Biochemist: The target is the DUF488 family protein from Senegalia massiliensis, possibly just one domain of it, and the binder is a 65-residue minibinder. Here are the two starting sequences.

Target: MSLLGKIVEFKKRVKSKGTIYIADNTNYLSVKADLYLLCKPYTDSLPKNSALAKELSPSLELYLLKQAKLSKAIFKTDFKEFKEKYLRELQNRIDSINAINDIKHMLNQNNTICLFDNCKLEEYCHLNILGELFQDKGYKVQYIKSKE

Starting binder: SAEQEEQLRTLDRVLKRLYEEETKEEVYEALRINKPIMLEIAGDDPGFRRGVLRVIDKYQRKVDQ

Computed backbone of the complex, before any changes:
């Protein structure tokens, strides 16, 4: 087996990838994580032990549009459009591309990261889109239930 | 500041789009939900707060017509 083949085999055996936790403002500290990221396009004050991750968040424009539309009964169609626009923003903003790659590096080194925000409806939250994005990349994602 | 001006323009763009494309009821809901969000962003800055209220009032009057 070549040296490159041994390096690849070793990486597979030490493949203890970290976990993404998806939480809200009331429960994000219920898990022990190496990093707690508020995934919101703004904040007037940071929650305890957290950092603001605008780079993982919808633009303010998309965020304000989402909040208005998700308070009405037509969630499924509007959320599909929101998801497409949000993913496009993440793919086209260099800071977002860099943030996603940095998180992947941290997870590959067995770190744990908690992503959180207070979405109005849990099933129609941009955090679910982030969770799916990392899950599709092969990372473990755990959703923390409210009031547990 | 330039960031504050951009945030006010963002609010105006969002409300303009909703006013042009959505029902009157959806615009009223957008005004109700987005006003406290923008005032939270403005914090204690009186100029920025007045700017937010001016944009909100602009679209409130349009929808009331």

How does the starting design sit?

Structural biologist: Its first two helices lie against the target's helical stretch from Leu60 to Lys69, reaching loop residues Tyr42, Asp44, Ser71 and Lys72. On binder helix 1, Val14 packs against Glu61, Leu64 and Leu65, while Arg13 pairs with Glu61. On helix 2, Ile37 and Ile41 cover Tyr42, and Asn34 hydrogen-bonds to the backbone of Leu64. Everything we discuss, structures and binding outcomes alike, is computed; none of it has been measured.

Biochemist: The first step shortens two acids, E22D in the loop after helix 1 and E25D at the start of helix 2. True or false: the variant is predicted to bind less well than the current lead, which is the starting design?

Structural biologist: False; predicted binding is about the same, and the starting design stays the lead. Asp22 keeps the salt bridge to the target's Lys69, and residue 25 still only grazes Lys72. Keeping the negative charge probably matters more here than losing one methylene.

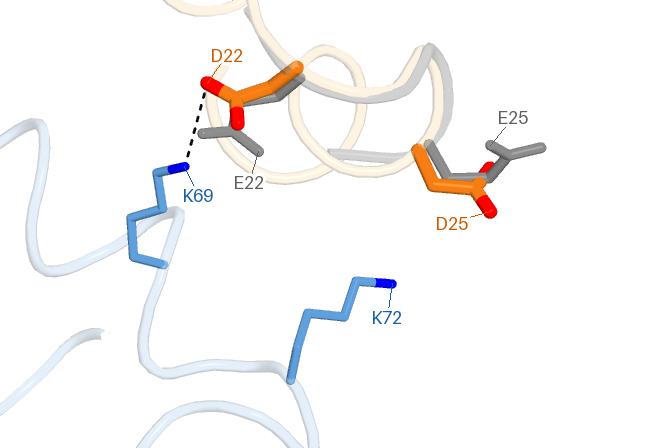
Mutations E22D and E25D near the target's Lys69 and Lys72, with the old side chains in gray, the new ones in orange and the target in blue. Dashes in these pictures mark polar contacts in a single prediction; the text goes by what most predictions agree on, which may be fewer bonds.

Biochemist: The next step combines L11D on helix 1 with E40W on helix 2. Is the variant predicted to bind more or less avidly than the lead?

Structural biologist: Far less avidly, so neither mutation is kept. Leu11 makes only slight contact with the target's Leu64, and Glu40 packs on Tyr42 while sitting near Asp44, a like charge. The variant has no reliable predicted placement, so its new contacts can't be read. A charge at a greasy position is a plausible culprit, but the large aromatic at 40 could be one too.

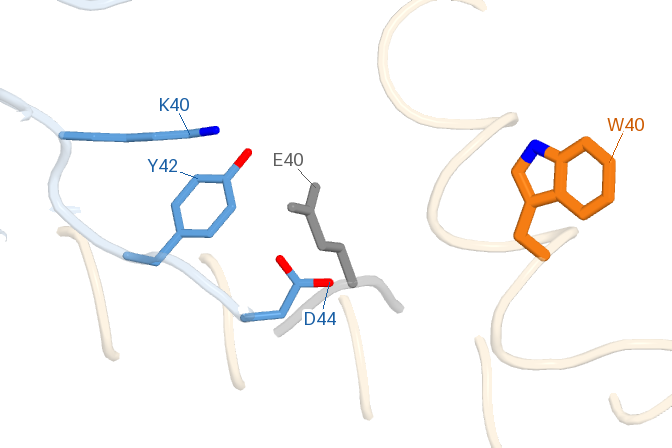
Mutation E40W, laid onto the earlier design's pose, beside the target's Lys40, Tyr42 and Asp44.

Biochemist: Now E3G and R17W, both on helix 1. Tighter or looser, by prediction?

Structural biologist: Looser, and the starting design remains the lead. Glu3 loses its salt bridge with the target's Lys54, since glycine has no side chain to offer. Arg17 had paired with Glu81, though close to Lys85; Trp17 packs on Leu65 instead. Losing two charge pairs for one greasy contact may explain the drop, but the step can't divide the blame.

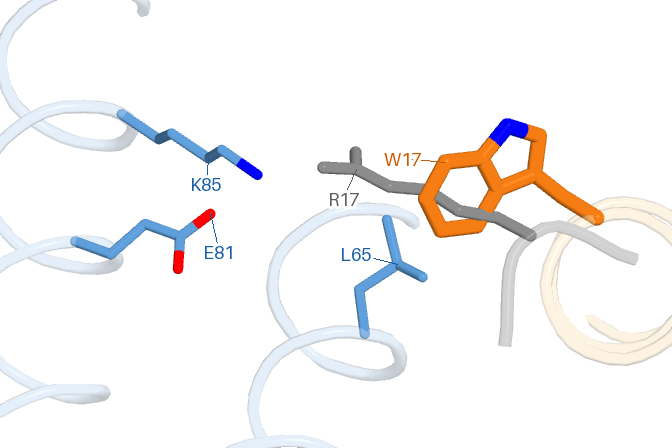
Mutation R17W beside the target's Leu65, Glu81 and Lys85.

Biochemist: V14N on helix 1 comes with E40Y on helix 2. Does this variant still hold the target as well in the predictions?

Structural biologist: No, it is predicted to hold on far less well, and the lead is unchanged. Val14 had packed on the target's Glu61, Leu64 and Leu65, and Glu40 on Tyr42 and Asp44. Again no dependable pose emerges. Polar asparagine is likely a poor replacement for valine against those leucines, though E40Y may contribute.

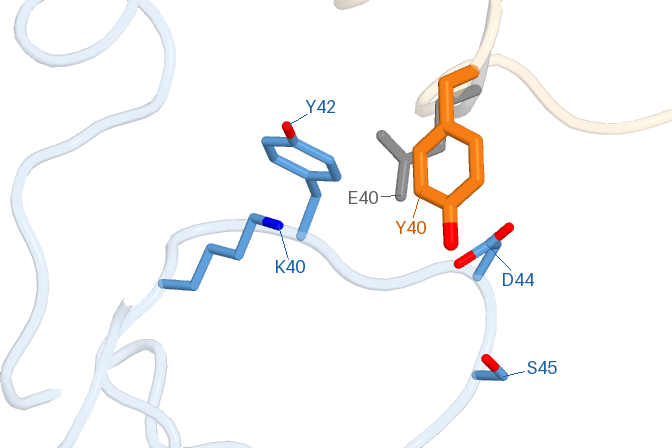
Mutation E40Y, laid onto the earlier design's pose, beside the target's Lys40, Tyr42, Asp44 and Ser45.

Biochemist: R17E and N34A: keep or toss, on predicted binding?

Structural biologist: Toss; predicted binding is far worse. R17E reverses a charge that had paired with the target's Glu81, so repulsion is a reasonable inference. N34A removes the side chain that had hydrogen-bonded to the backbone of Leu64. The pose is unreliable, and the two effects can't be separated. The starting design still leads.

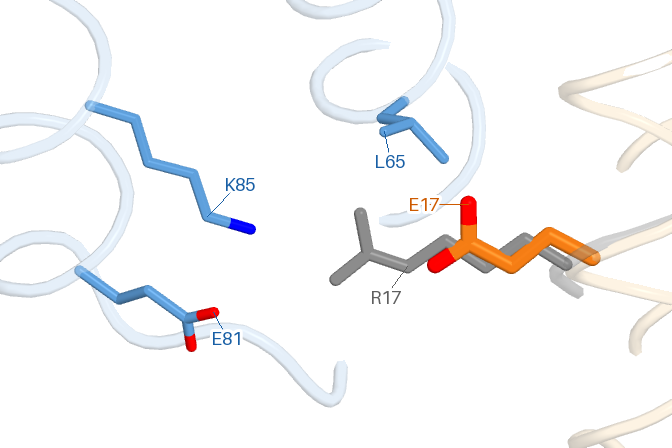
Mutation R17E beside the target's Leu65, Glu81 and Lys85.

Biochemist: T10I sits on helix 1 and N34D on helix 2. Is the pair a predicted improvement on the lead?

Structural biologist: No, a step backward, so both are dropped. Ile10 packs on the target's Leu60 and Glu61 just as Thr10 did. Asp34 still touches Leu64 but loses the hydrogen bond to its backbone. The contacts therefore point toward N34D as the likelier problem, without proving it.

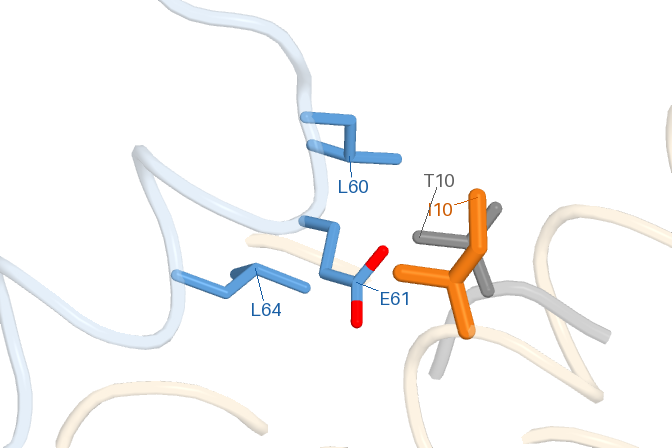
Mutation T10I beside the target's Leu60, Glu61 and Leu64.

Biochemist: Next, V14A on helix 1 with R32F on helix 2. True or false: predicted binding falls below that of the lead?

Structural biologist: True, and by a wide margin; the starting design stays in place. Alanine is smaller than valine and probably fills less of the space by the target's Glu61, Leu64 and Leu65. Arg32 had only a like-charged neighbor, Lys120, so removing its charge might have seemed harmless. With no trustworthy pose, Phe32's part in the loss stays open.

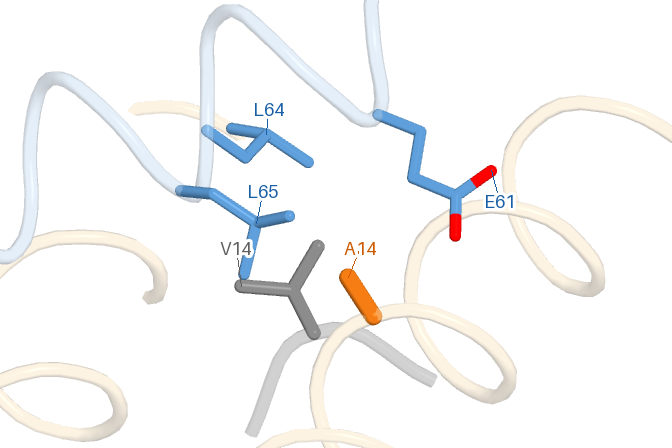
Mutation V14A beside the target's Glu61, Leu64 and Leu65.

Biochemist: R13L removes a charge from helix 1, and I37T puts a hydroxyl on helix 2. More or less avid, by prediction?

Structural biologist: Less avid, and the lead holds. Leu13 gives up the salt bridge with the target's Glu61 and hardly touches it. Thr37 keeps Tyr42 and Leu64 and hydrogen-bonds to Gln67, while binder residues Asn34 and Glu40 gain hydrogen bonds to Gln67 and Tyr42. More hydrogen bonds evidently don't rescue it; the lost charge pair and smaller greasy surface may cost more.

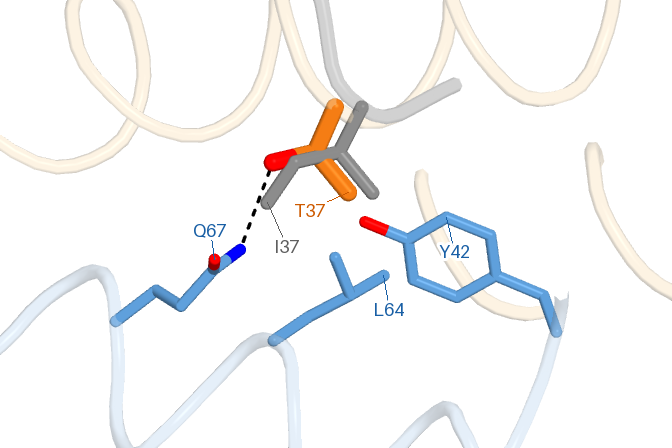
Mutation I37T beside the target's Tyr42, Leu64 and Gln67.

Biochemist: E25L and I37V, both on helix 2. Tighter or looser in the predictions?

Structural biologist: Looser, so the starting design is still the lead. Val37 packs on the target's Tyr42 but no longer on Leu64 or Gln67, which fits valine being a little shorter than isoleucine. Leu25 loses the slight contact Glu25 had with Lys72. The larger visible loss is at 37, but both changes arrived together.

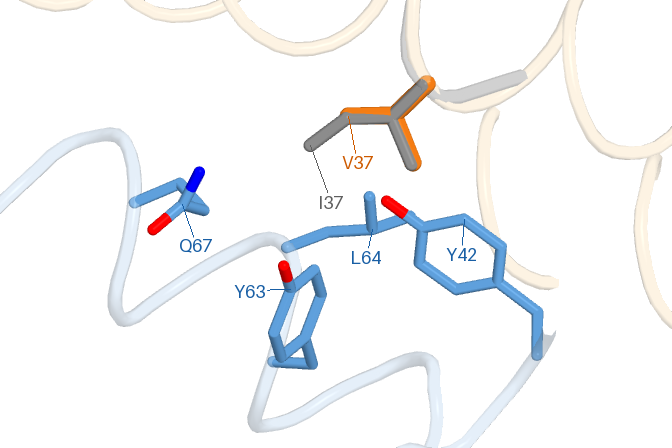
Mutation I37V beside the target's Tyr42, Tyr63, Leu64 and Gln67.

Biochemist: This step makes three mutations: L11I and V14Y on helix 1, A30F on helix 2. Does the variant keep its predicted grip?

Structural biologist: No, the grip is predicted to be far weaker, and none of the three is carried forward. Val14 sits against the target's Glu61, Leu64 and Leu65, while Ala30 lightly touches Ala68. Tyrosine and phenylalanine are much bulkier than what they replace, so crowding is a fair guess. The pose is too uncertain to confirm it.

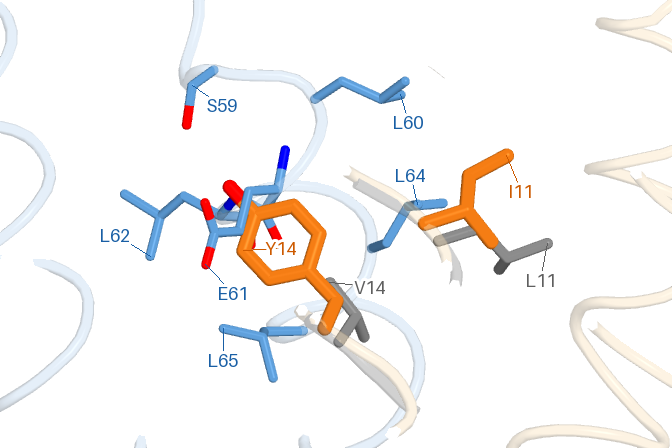
Mutations V14Y and L11I, laid onto the earlier design's pose, beside the target's Ser59, Leu60, Glu61, Leu62, Leu64 and Leu65.

Biochemist: T10I returns, now with R17K and E20K, all on helix 1. Keep or toss?

Structural biologist: Keep; predicted binding improves, and this triple mutant becomes the current lead. Ile10 again packs on the target's Leu60 and Glu61. Lys17 gives up the salt bridge with Glu81 but packs on Leu65, still near like-charged Lys85. Residue 20 has no steady contact before or after. Ile10 offers more greasy surface than threonine, which may help, but the contacts don't settle which mutation matters.

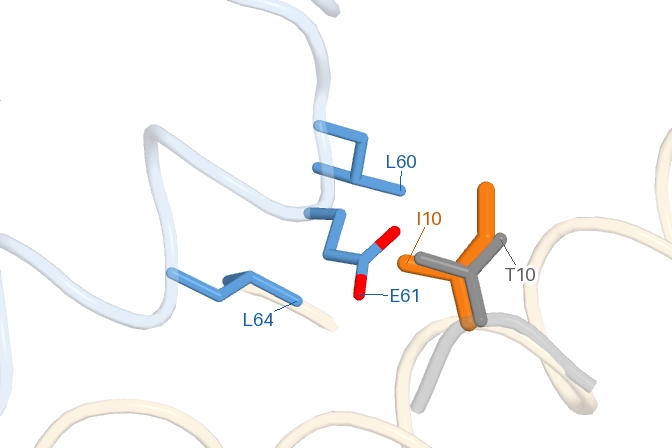
Mutation T10I beside the target's Leu60, Glu61 and Leu64.

Biochemist: From that lead, I10Y and V14L change helix 1 and A30V changes helix 2. Is this a predicted improvement?

Structural biologist: No, it is a large step backward, and the triple mutant stays the lead. Ile10 and Val14 both pack on Glu61 of the target, with Leu60 under the first and Leu64 and Leu65 under the second. All three replacements are larger, so poor fit is plausible, but no reliable pose shows where it would arise.

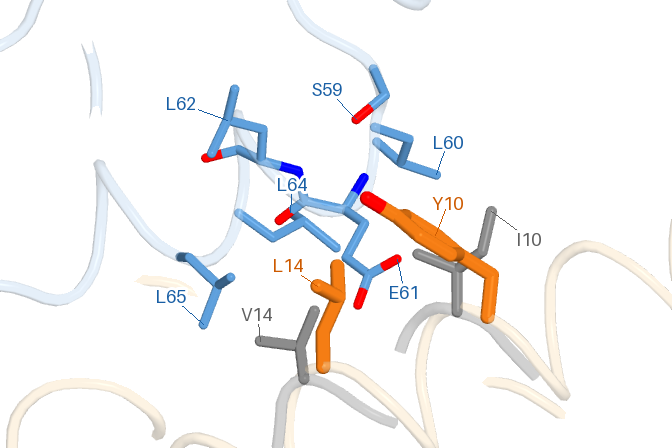
Mutations V14L and I10Y, laid onto the earlier design's pose, beside the target's Ser59, Leu60, Glu61, Leu62, Leu64 and Leu65.

Biochemist: Q7R and R13Y on helix 1, plus E22A in the loop. True or false: the variant is predicted to bind less well than the lead?

Structural biologist: True, far less well, so the lead is unchanged. Gln7 packs on the target's Leu60, Arg13 pairs with Glu61, and Glu22 pairs with Lys69. Tyr13 and Ala22 carry no charge to maintain those two pairs, a likely part of the loss. Whether Arg7 also hurts can't be told without a dependable pose.

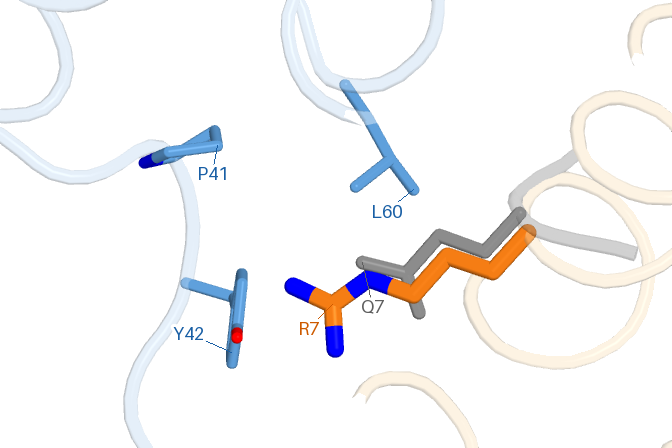
Mutation Q7R beside the target's Pro41, Tyr42 and Leu60.

Biochemist: E22L changes the loop, and D57E lies on helix 3, away from the target. More or less avid than the lead, by prediction?

Structural biologist: More avid, and the variant takes over as the current lead. Leu22 packs on the target's Ile74, and the neighboring Glu21 now pairs with Lys69, taking over the role Glu22 had. Binder Ile33 also gains contact with Ala68, though Asn34 loses its hydrogen bond to Leu64. Greasy contact plus a preserved charge pair may explain the gain; residue 57 has no steady target contact.

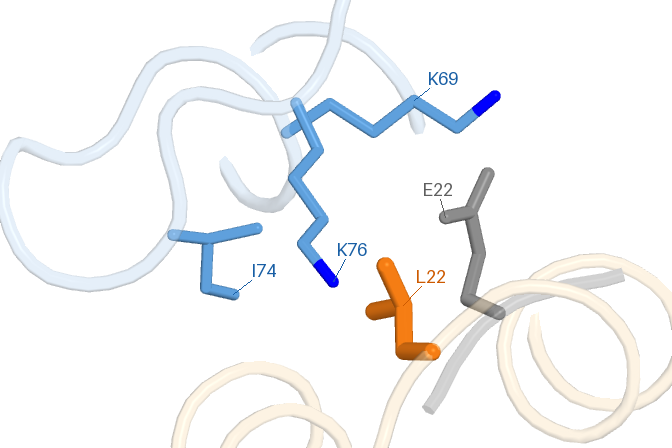
Mutation E22L beside the target's Lys69, Ile74 and Lys76.

Biochemist: E40D and I41F are neighbors on helix 2. Tighter or looser?

Structural biologist: Looser, by a large predicted margin, and the lead stays. Asp40 forms a salt bridge with the target's Lys40, and Phe41 packs on Lys40, Pro41, Tyr42 and Leu60. Meanwhile binder Ile33 loses Ala68 and Ile37 loses Tyr42. Bulky Phe41 may disturb the neighboring packing, but these contacts don't fully explain so large a drop.

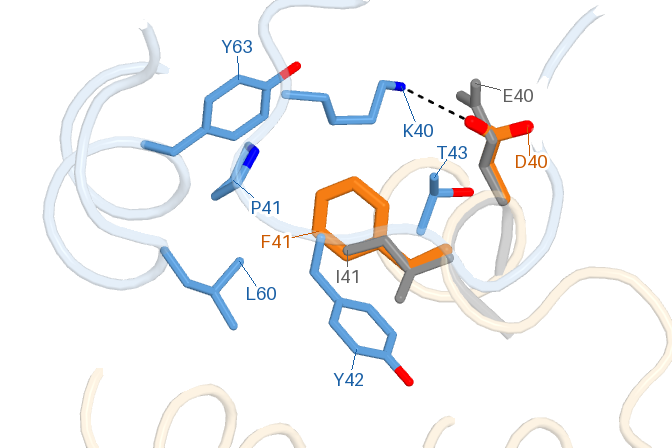
Mutations I41F and E40D, with the old binder laid onto the new pose, beside the target's Lys40, Pro41, Tyr42, Thr43, Leu60 and Tyr63.

Biochemist: R13D on helix 1 and I37Y on helix 2. Does the predicted hold survive?

Structural biologist: No, it is far weaker, and the lead is kept. Arg13 pairs with the target's Glu61; Asp13 would bring a like charge there, so repulsion is a sensible inference. Ile37 packs on Tyr42, Leu64 and Gln67, where tyrosine is larger and more polar. The pose is unreliable, and either mutation could be responsible.

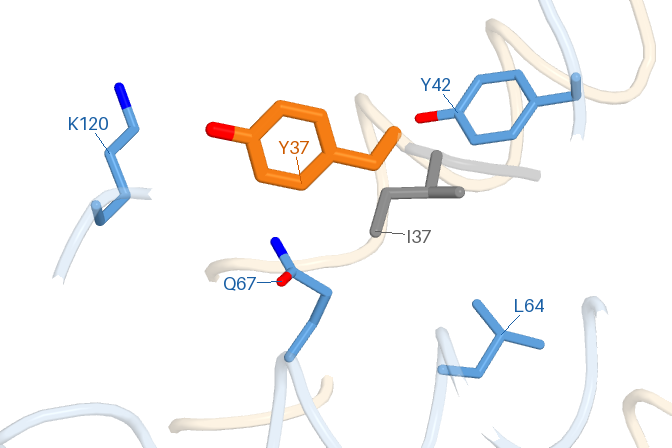
Mutation I37Y, laid onto the earlier design's pose, beside the target's Tyr42, Leu64, Gln67 and Lys120.

Biochemist: N34L and P36K, both on helix 2. Keep or toss?

Structural biologist: Keep; predicted binding improves, and this becomes the current lead. Leu34 packs on the target's Leu64 and Ala68, where Asn34 touched only Leu64 and had already lost its hydrogen bond. Leucine plausibly suits that greasy surface better. Leu22 now packs on Lys72, while Lys17 and Glu40 lose their packing contacts. Residue 36 has no steady contact, so its share is unclear.

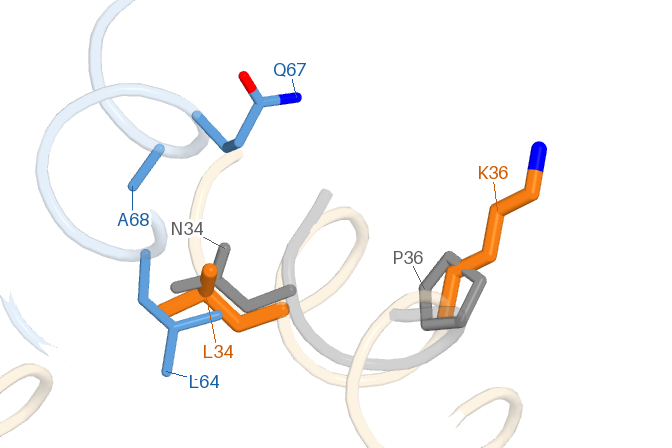
Mutations N34L and P36K beside the target's Leu64, Gln67 and Ala68.

Biochemist: L22W in the loop joins A30F and I41T on helix 2. Is this a predicted improvement on the lead?

Structural biologist: No, it is far worse, so all three are rejected. Leu22 packs on the target's Lys72, Ala30 lightly touches Ala68, and Ile41 packs on Tyr42. Two bulky aromatics and a smaller, more polar threonine may upset that fit, but with no dependable pose the damage can't be assigned.

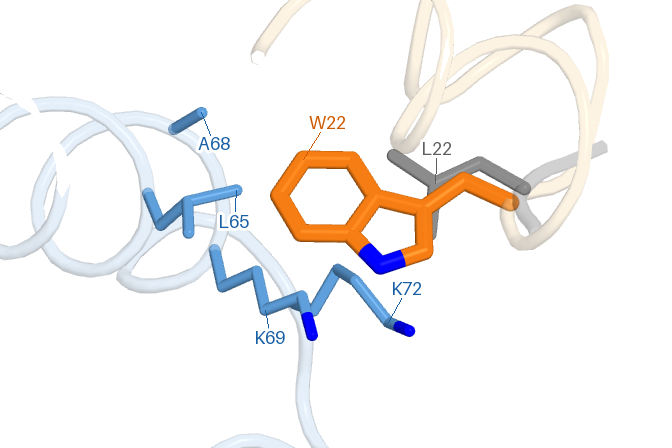
Mutation L22W, laid onto the earlier design's pose, beside the target's Leu65, Ala68, Lys69 and Lys72.

Biochemist: Which design finishes best overall?

Structural biologist: The one carrying T10I, R17K, E20K, E22L, N34L, P36K and D57E. It is predicted to bind far better than the starting design.

Final binder: SAEQEEQLRILDRVLKKLYKELTKEEVYEALRILKKIMLEIAGDDPGFRRGVLRVIEKYQRKVDQ

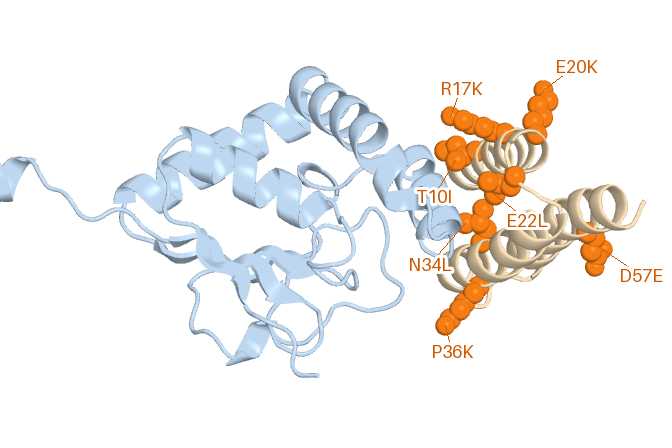
The whole final complex, with the target in pale blue, the binder in pale orange and the side chains that differ from the start as orange spheres.

Biochemist: So what does this target want from a binder?

Structural biologist: The predictions favor a greasy strip across two helices. Val14 belongs against Glu61, Leu64 and Leu65: asparagine, alanine, tyrosine and leucine all accompany large losses there, though always with other mutations. Ile37 and Ile41 suit the surface around Tyr42, and no replacement tried at either is in a winning design. Ile10 and Leu34 fit beside Leu60 and Leu64, but each improved the design only in company, and T10I also appears in a losing pair.

Biochemist: And the charges?

Structural biologist: The predictions favor a positive residue at 13 facing Glu61, since leucine, tyrosine and aspartate all appear in weaker variants. Lys69 wants an acid nearby: Glu22 or Asp22 serves, and once Glu21 takes that role, leucine is accepted at 22. At 17, lysine appears in a winner, while tryptophan and glutamate appear in losers, so keeping the positive charge looks prudent.

Biochemist: What should a designer avoid?

Structural biologist: The predictions advise against bulk at 30, where phenylalanine and valine appear only in much weaker variants, and against replacing Glu40, where tryptophan, tyrosine and aspartate fare no better. Those warnings stay tentative because the mutations came in groups. A new contact isn't enough by itself, either: the I41F variant gains several and is still predicted to bind far less well.